# Changing a minibinder against a bacterial SnoaL-like protein

The target, a bacterial SnoaL-like domain-containing protein: MTPPVIQRWIDMIENSRTDELDTLLADNAVFFSPAVFTPQEGRDKTANYLKAAAKLFGGSDFHYVEQWYNEQSAILDFEATIDGIYVNGIDMIHWNDEQQIVSFKVMLRPLKALQTVIPAMAELLQQS

The starting design, a minibinder of 63 residues: NEENKDKLRRYKNLAKFDLAYFEAMQRRQEESGNATEKEVKFVKFFIKNAKDDVAEYEELLRQ

The site combines a target loop, A35 to E41, with helical surface at K45 and from I118 to Q126. The binder's first helix follows the loop, where its D18 hydrogen bonds to target F37 and T38. Its second helix brings phenylalanines to the hydrophobic surface around target I118 and A122, and acidic residues to target K45.

All structures and outcomes here are computed, with no experiment behind them. Each mutant is compared with its parent, the best design so far, and changes always refer to the binder.

## Y11R, F17D and D53N

Where does this mutant land relative to the starting design?

Prediction: Below it. R11 makes a salt bridge to target E41, but binder K7 loses its own, and binder L14 lets go of target T38. D17 puts a charge against target F37, while N53 reduces a salt bridge with target K45 to a hydrogen bond. Any of these could contribute.

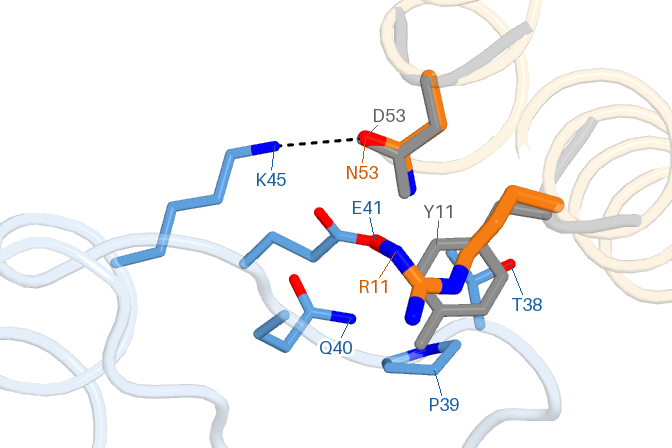
Y11R and D53N near target T38 to E41 and K45, with old side chains gray, new ones orange and target residues blue. The close-ups each come from a single predicted structure, whose polar contacts are dashed; the text goes by what most predictions agree on, which may be fewer bonds.

## L14R, Y21F and E56K

What happens to binding with these changes?

Prediction: It probably deteriorates sharply. In the parent, L14 and Y21 rest against target F37, and E56 pairs with target K45. The mutant cannot be placed reliably, so repulsion between binder K56 and target K45 is only a possible cause.

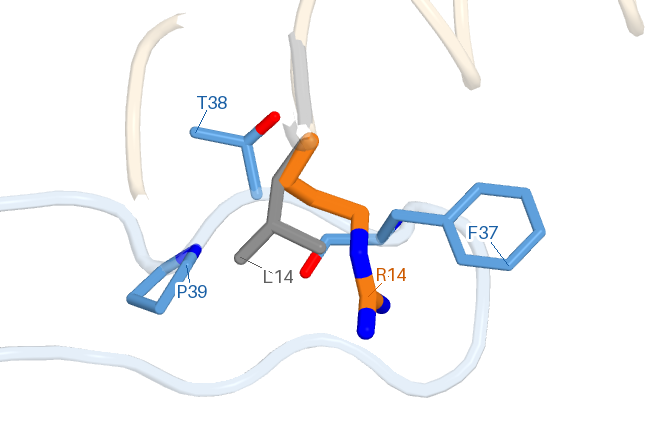
L14R, overlaid on the parent's pose, beside target F37, T38 and P39.

## Y11R and L14A

Is this mutant expected to bind more or less avidly than the parent?

Prediction: Less avidly. R11 again pairs with target E41, and this time binder Y57 loses its hydrogen bond there, suggesting that arginine displaces existing partners. A14 keeps leucine's contacts with target F37 and T38 but offers less hydrophobic surface.

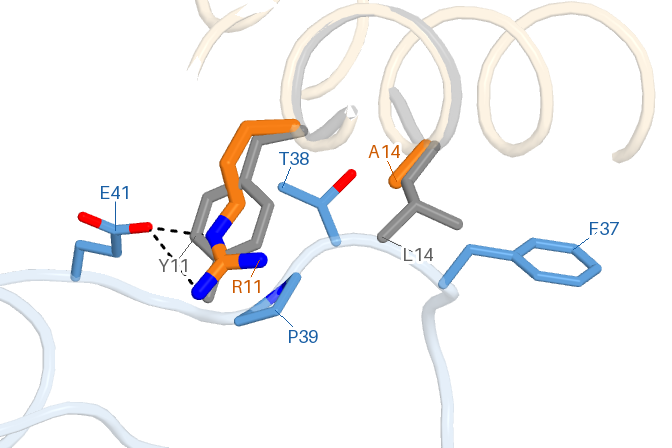
Y11R and L14A with target F37, T38, P39 and E41.

## L14R

If the parent acquires L14R alone, which way would binding move?

Prediction: Downward, most likely. Arginine retains the contacts with target F37 and T38, and binder K38 gains one with target P119, so the contacts do not explain the drop. Perhaps a charged group suits this spot less well than leucine.

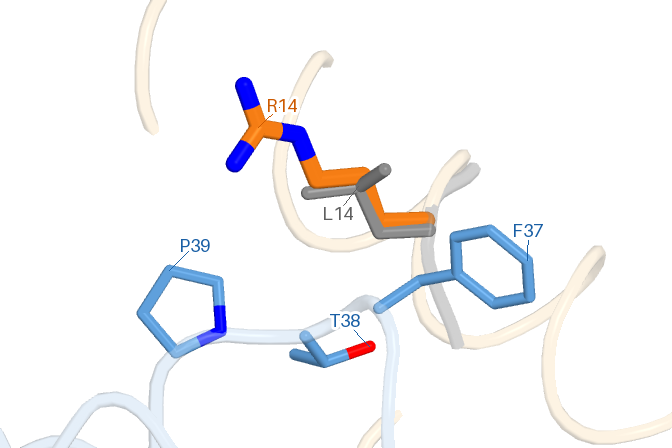
L14R beside target F37, T38 and P39.

## L14E, K38Y and Y57S

Do these changes give the target a stronger predicted partner?

Prediction: No, a much weaker one, with no dependable bound structure. Glutamate replaces the leucine against target F37, and serine is probably too short to reach target E41 as Y57 does. The lysine replaced at binder position 38 only grazes target E123.

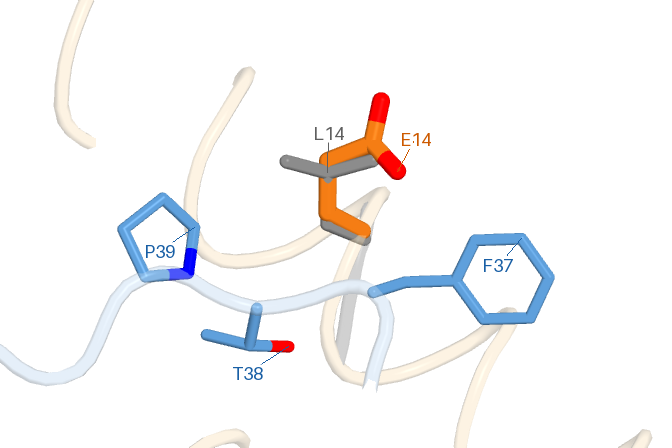
L14E, superimposed on the parent's pose, near target F37, T38 and P39.

## K38R

Is K38R predicted to improve on the parent?

Prediction: Yes, it is an improvement. Where lysine on the second helix hardly reaches target E123, arginine forms salt bridges with target D83 and E123 and lies against P119 and A120. Its broad guanidinium group probably helps it span the acids. This mutant becomes the parent.

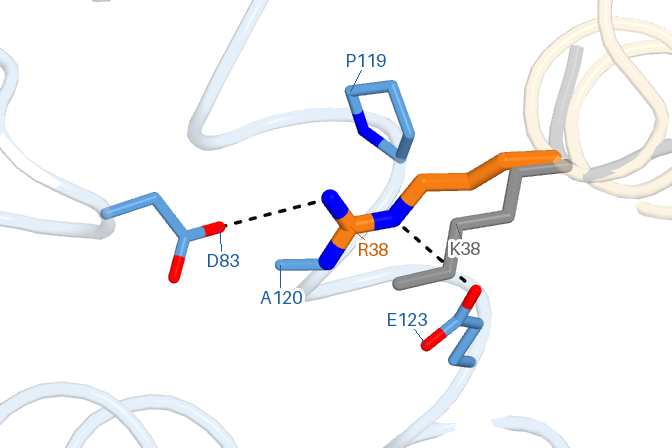
K38R among target D83, P119, A120 and E123.

## L14S, R38W and F45T

Where does this mutant stand against the new parent?

Prediction: Far below it, and its position on the target is uncertain. Tryptophan cannot reproduce arginine's salt bridges. Small polar residues also replace L14, on the target loop, and F45, which covers target A122, L125 and Q126. Each loss plausibly hurts.

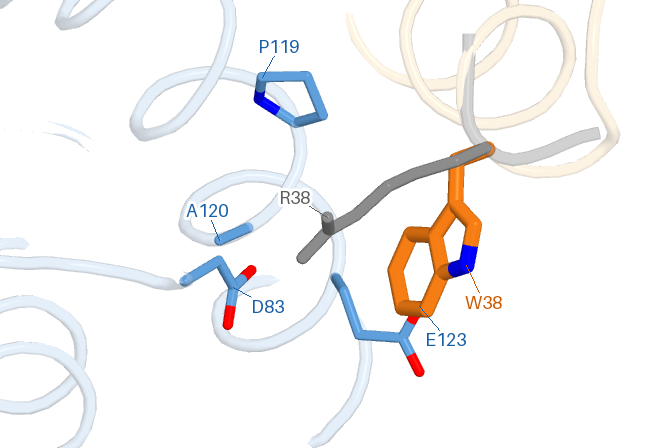
R38W with target D83, P119, A120 and E123.

## K7R and D53L

How does binding respond to K7R with D53L?

Prediction: It probably improves. R7 preserves the first helix's salt bridge to target E41. L53 gives up aspartate's bridge to target K45 and settles against target T38. With binder E56 still pairing with that lysine, trading charge for packing may pay, though neither change is tested alone. Both carry forward.

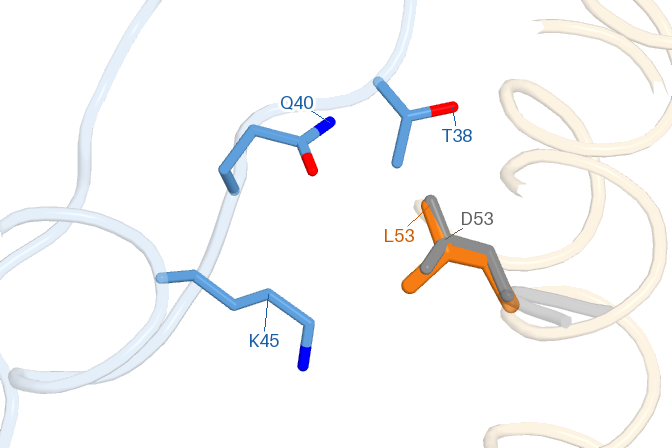
D53L near target T38, Q40 and K45.

## R7N

Should R7N bind more or less avidly than the parent?

Prediction: Less avidly. Arginine's salt bridge to target E41 disappears, and asparagine finds no lasting contact in its place. Position 7 appears to need reach and positive charge.

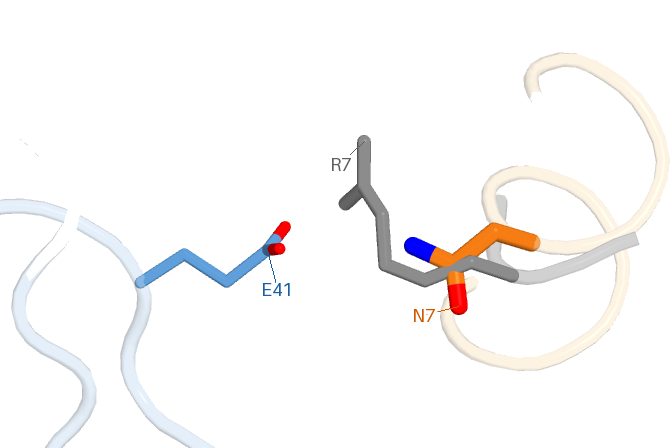
R7N and target E41.

## F22Y, F42A and N49L

Which direction would binding take with these changes?

Prediction: Upward, most likely. Y22 exchanges packing on target V36 for a hydrogen bond to the backbone of target A35, presumably through its added hydroxyl. A42 still touches target P119 but leaves I118. L49 only brushes target V36, Q40 and Y49, much as asparagine brushes Q40. Binder L14 also loses its backbone hydrogen bond to target T38.

The gain could come from the new bond or from an easier fit with less bulk at position 42, but the effects cannot be separated. All three changes enter the parent.

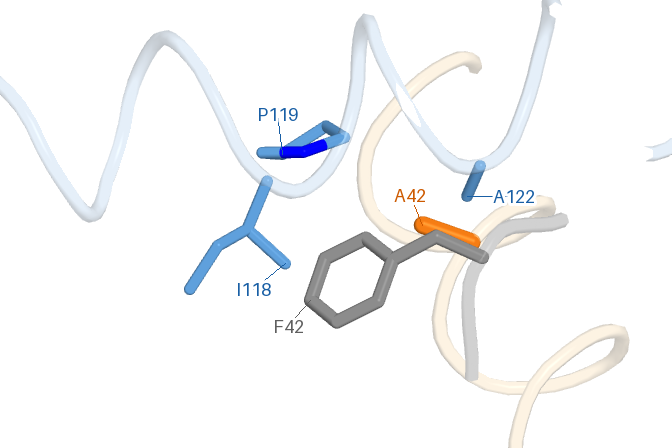
F42A beside target I118, P119 and A122.

## R27K

Does R27K make a stronger predicted partner?

Prediction: No, an equivalent one. Neither residue at this first-helix position engages the target consistently, and the charge is conserved. The parent keeps R27.

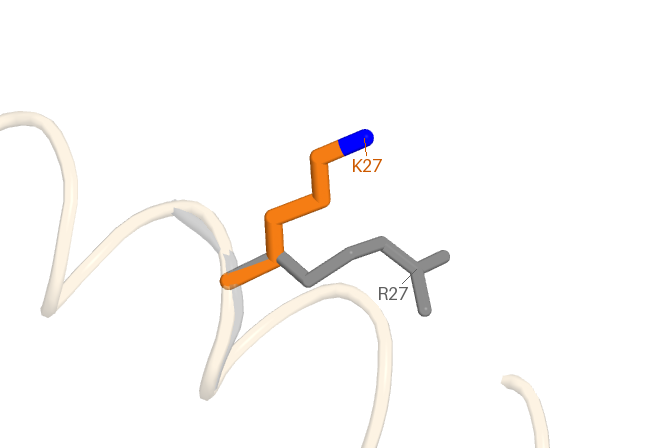
R27K, with no target residue close enough to draw.

## Y11N, F17K and Y22W

Is this mutant predicted to be a step forward?

Prediction: No, it is roughly equal. N11 replaces tyrosine's packing on target P39 and E41 with a hydrogen bond to E41. K17 still leans on target F37, and W22 touches target A35 without tyrosine's hydrogen bond. Binder L14 regains its backbone bond to target T38, while binder Y21 loses contact with target F37. Gains and losses may cancel, and the parent stays.

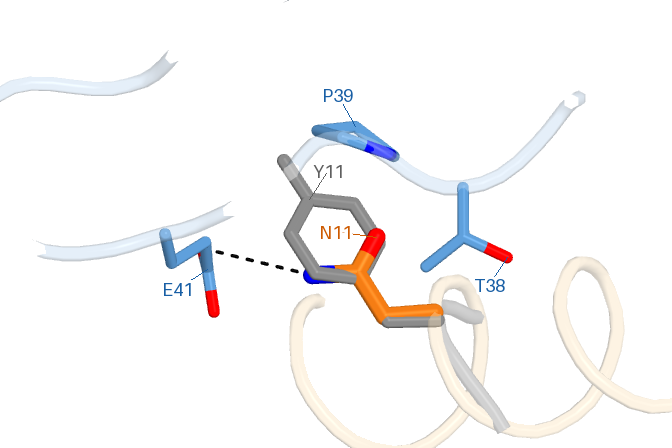
Y11N near target T38, P39 and E41.

## Y11N and A15S

Where does this pair land relative to the parent?

Prediction: On par. N11 again swaps packing for a hydrogen bond to target E41. S15 keeps alanine's backbone bond to target T38 and adds a side-chain bond. The loop seems to tolerate these polar replacements, but neither is kept.

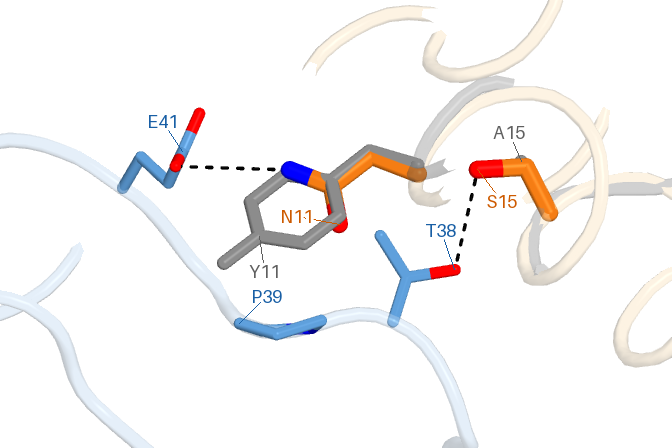
Y11N and A15S with target T38, P39 and E41.

## Y22F, F46Y and Y57N

What becomes of binding with these changes?

Prediction: It probably deteriorates. F22 returns to target V36 and forfeits the bond to A35, while N57 loses tyrosine's bond to target E41. Y46 keeps phenylalanine's contacts with target A35, V36, I118 and A122, but brings a hydroxyl into nonpolar surroundings, which may add to the cost.

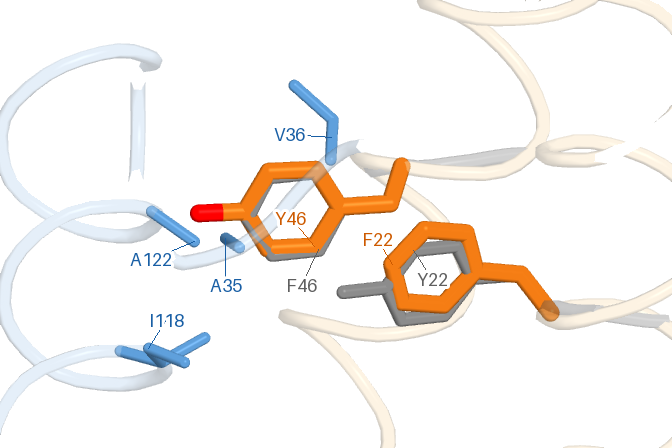
F46Y and Y22F among target A35, V36, I118 and A122.

## A15S

With A15S alone, is binding expected to be more or less avid?

Prediction: About equally avid. Serine again adds a hydrogen bond to target T38 alongside the backbone one. That bond may merely repay the cost of taking a hydroxyl out of water. The parent retains alanine.

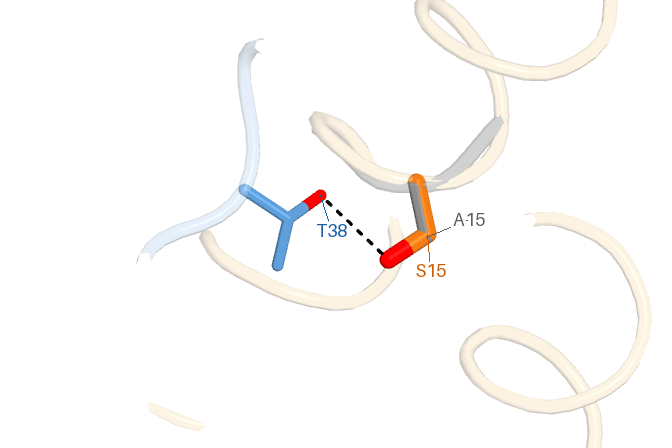
A15S beside target T38.

## K41M, F45R and Y57W

If the parent takes on these changes, where would binding go?

Prediction: Steeply downward, most likely. In the parent, K41 makes a backbone hydrogen bond to target Q126, F45 covers target A122, L125 and Q126, and Y57 bonds to target E41. Arginine may suit the largely nonpolar patch poorly, but without a trustworthy model of the complex, the cause remains open.

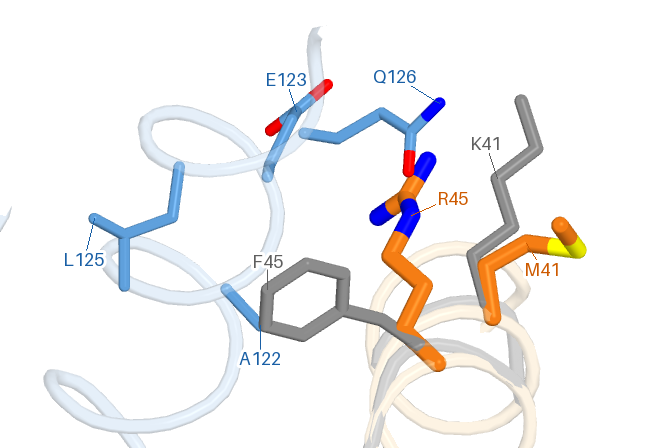
F45R and K41M near target A122, E123, L125 and Q126.

## The final design

The best design carries K7R, F22Y, K38R, F42A, N49L and D53L. It is predicted to be far better than the start, with a confidently modelled interface.

Its sequence: NEENKDRLRRYKNLAKFDLAYYEAMQRRQEESGNATEREVKAVKFFIKLAKDLVAEYEELLRQ

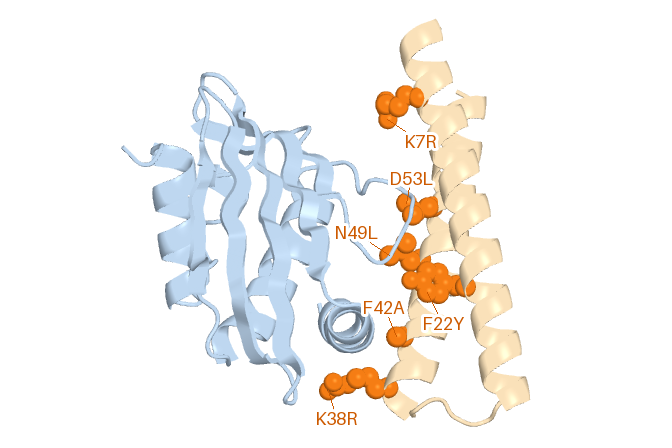
The final complex, with the target pale blue, the binder pale orange and side chains that differ from the start as orange spheres.

## What this target wants from a binder

The predictions favor long, positive side chains facing the target's acids. Single changes support this for binder R38, between target D83 and E123, and binder R7, at target E41. Placement matters, since both mutants with arginine at binder position 11 fare worse.

Along the target loop, they favor leucine at binder position 14, against target F37 and T38. Every mutant replacing it falls behind, although only L14R is tested alone. Binder D18 supplies hydrogen bonds here but is never varied. On the second helix, the favored design keeps F45 and F46 on nonpolar surface, E56 paired with target K45, and Y57 bonded to target E41. Binder Y22, A42, L49 and L53 have support only in combination, and positions 11, 15, 17 and 27 accept some substitutions without benefit.

The predictions argue against a charge at binder position 14, a short neutral residue at 7 and, more tentatively, polar replacements for F45 or the loss of Y57. An extra hydrogen bond, as A15S shows, need not improve predicted binding.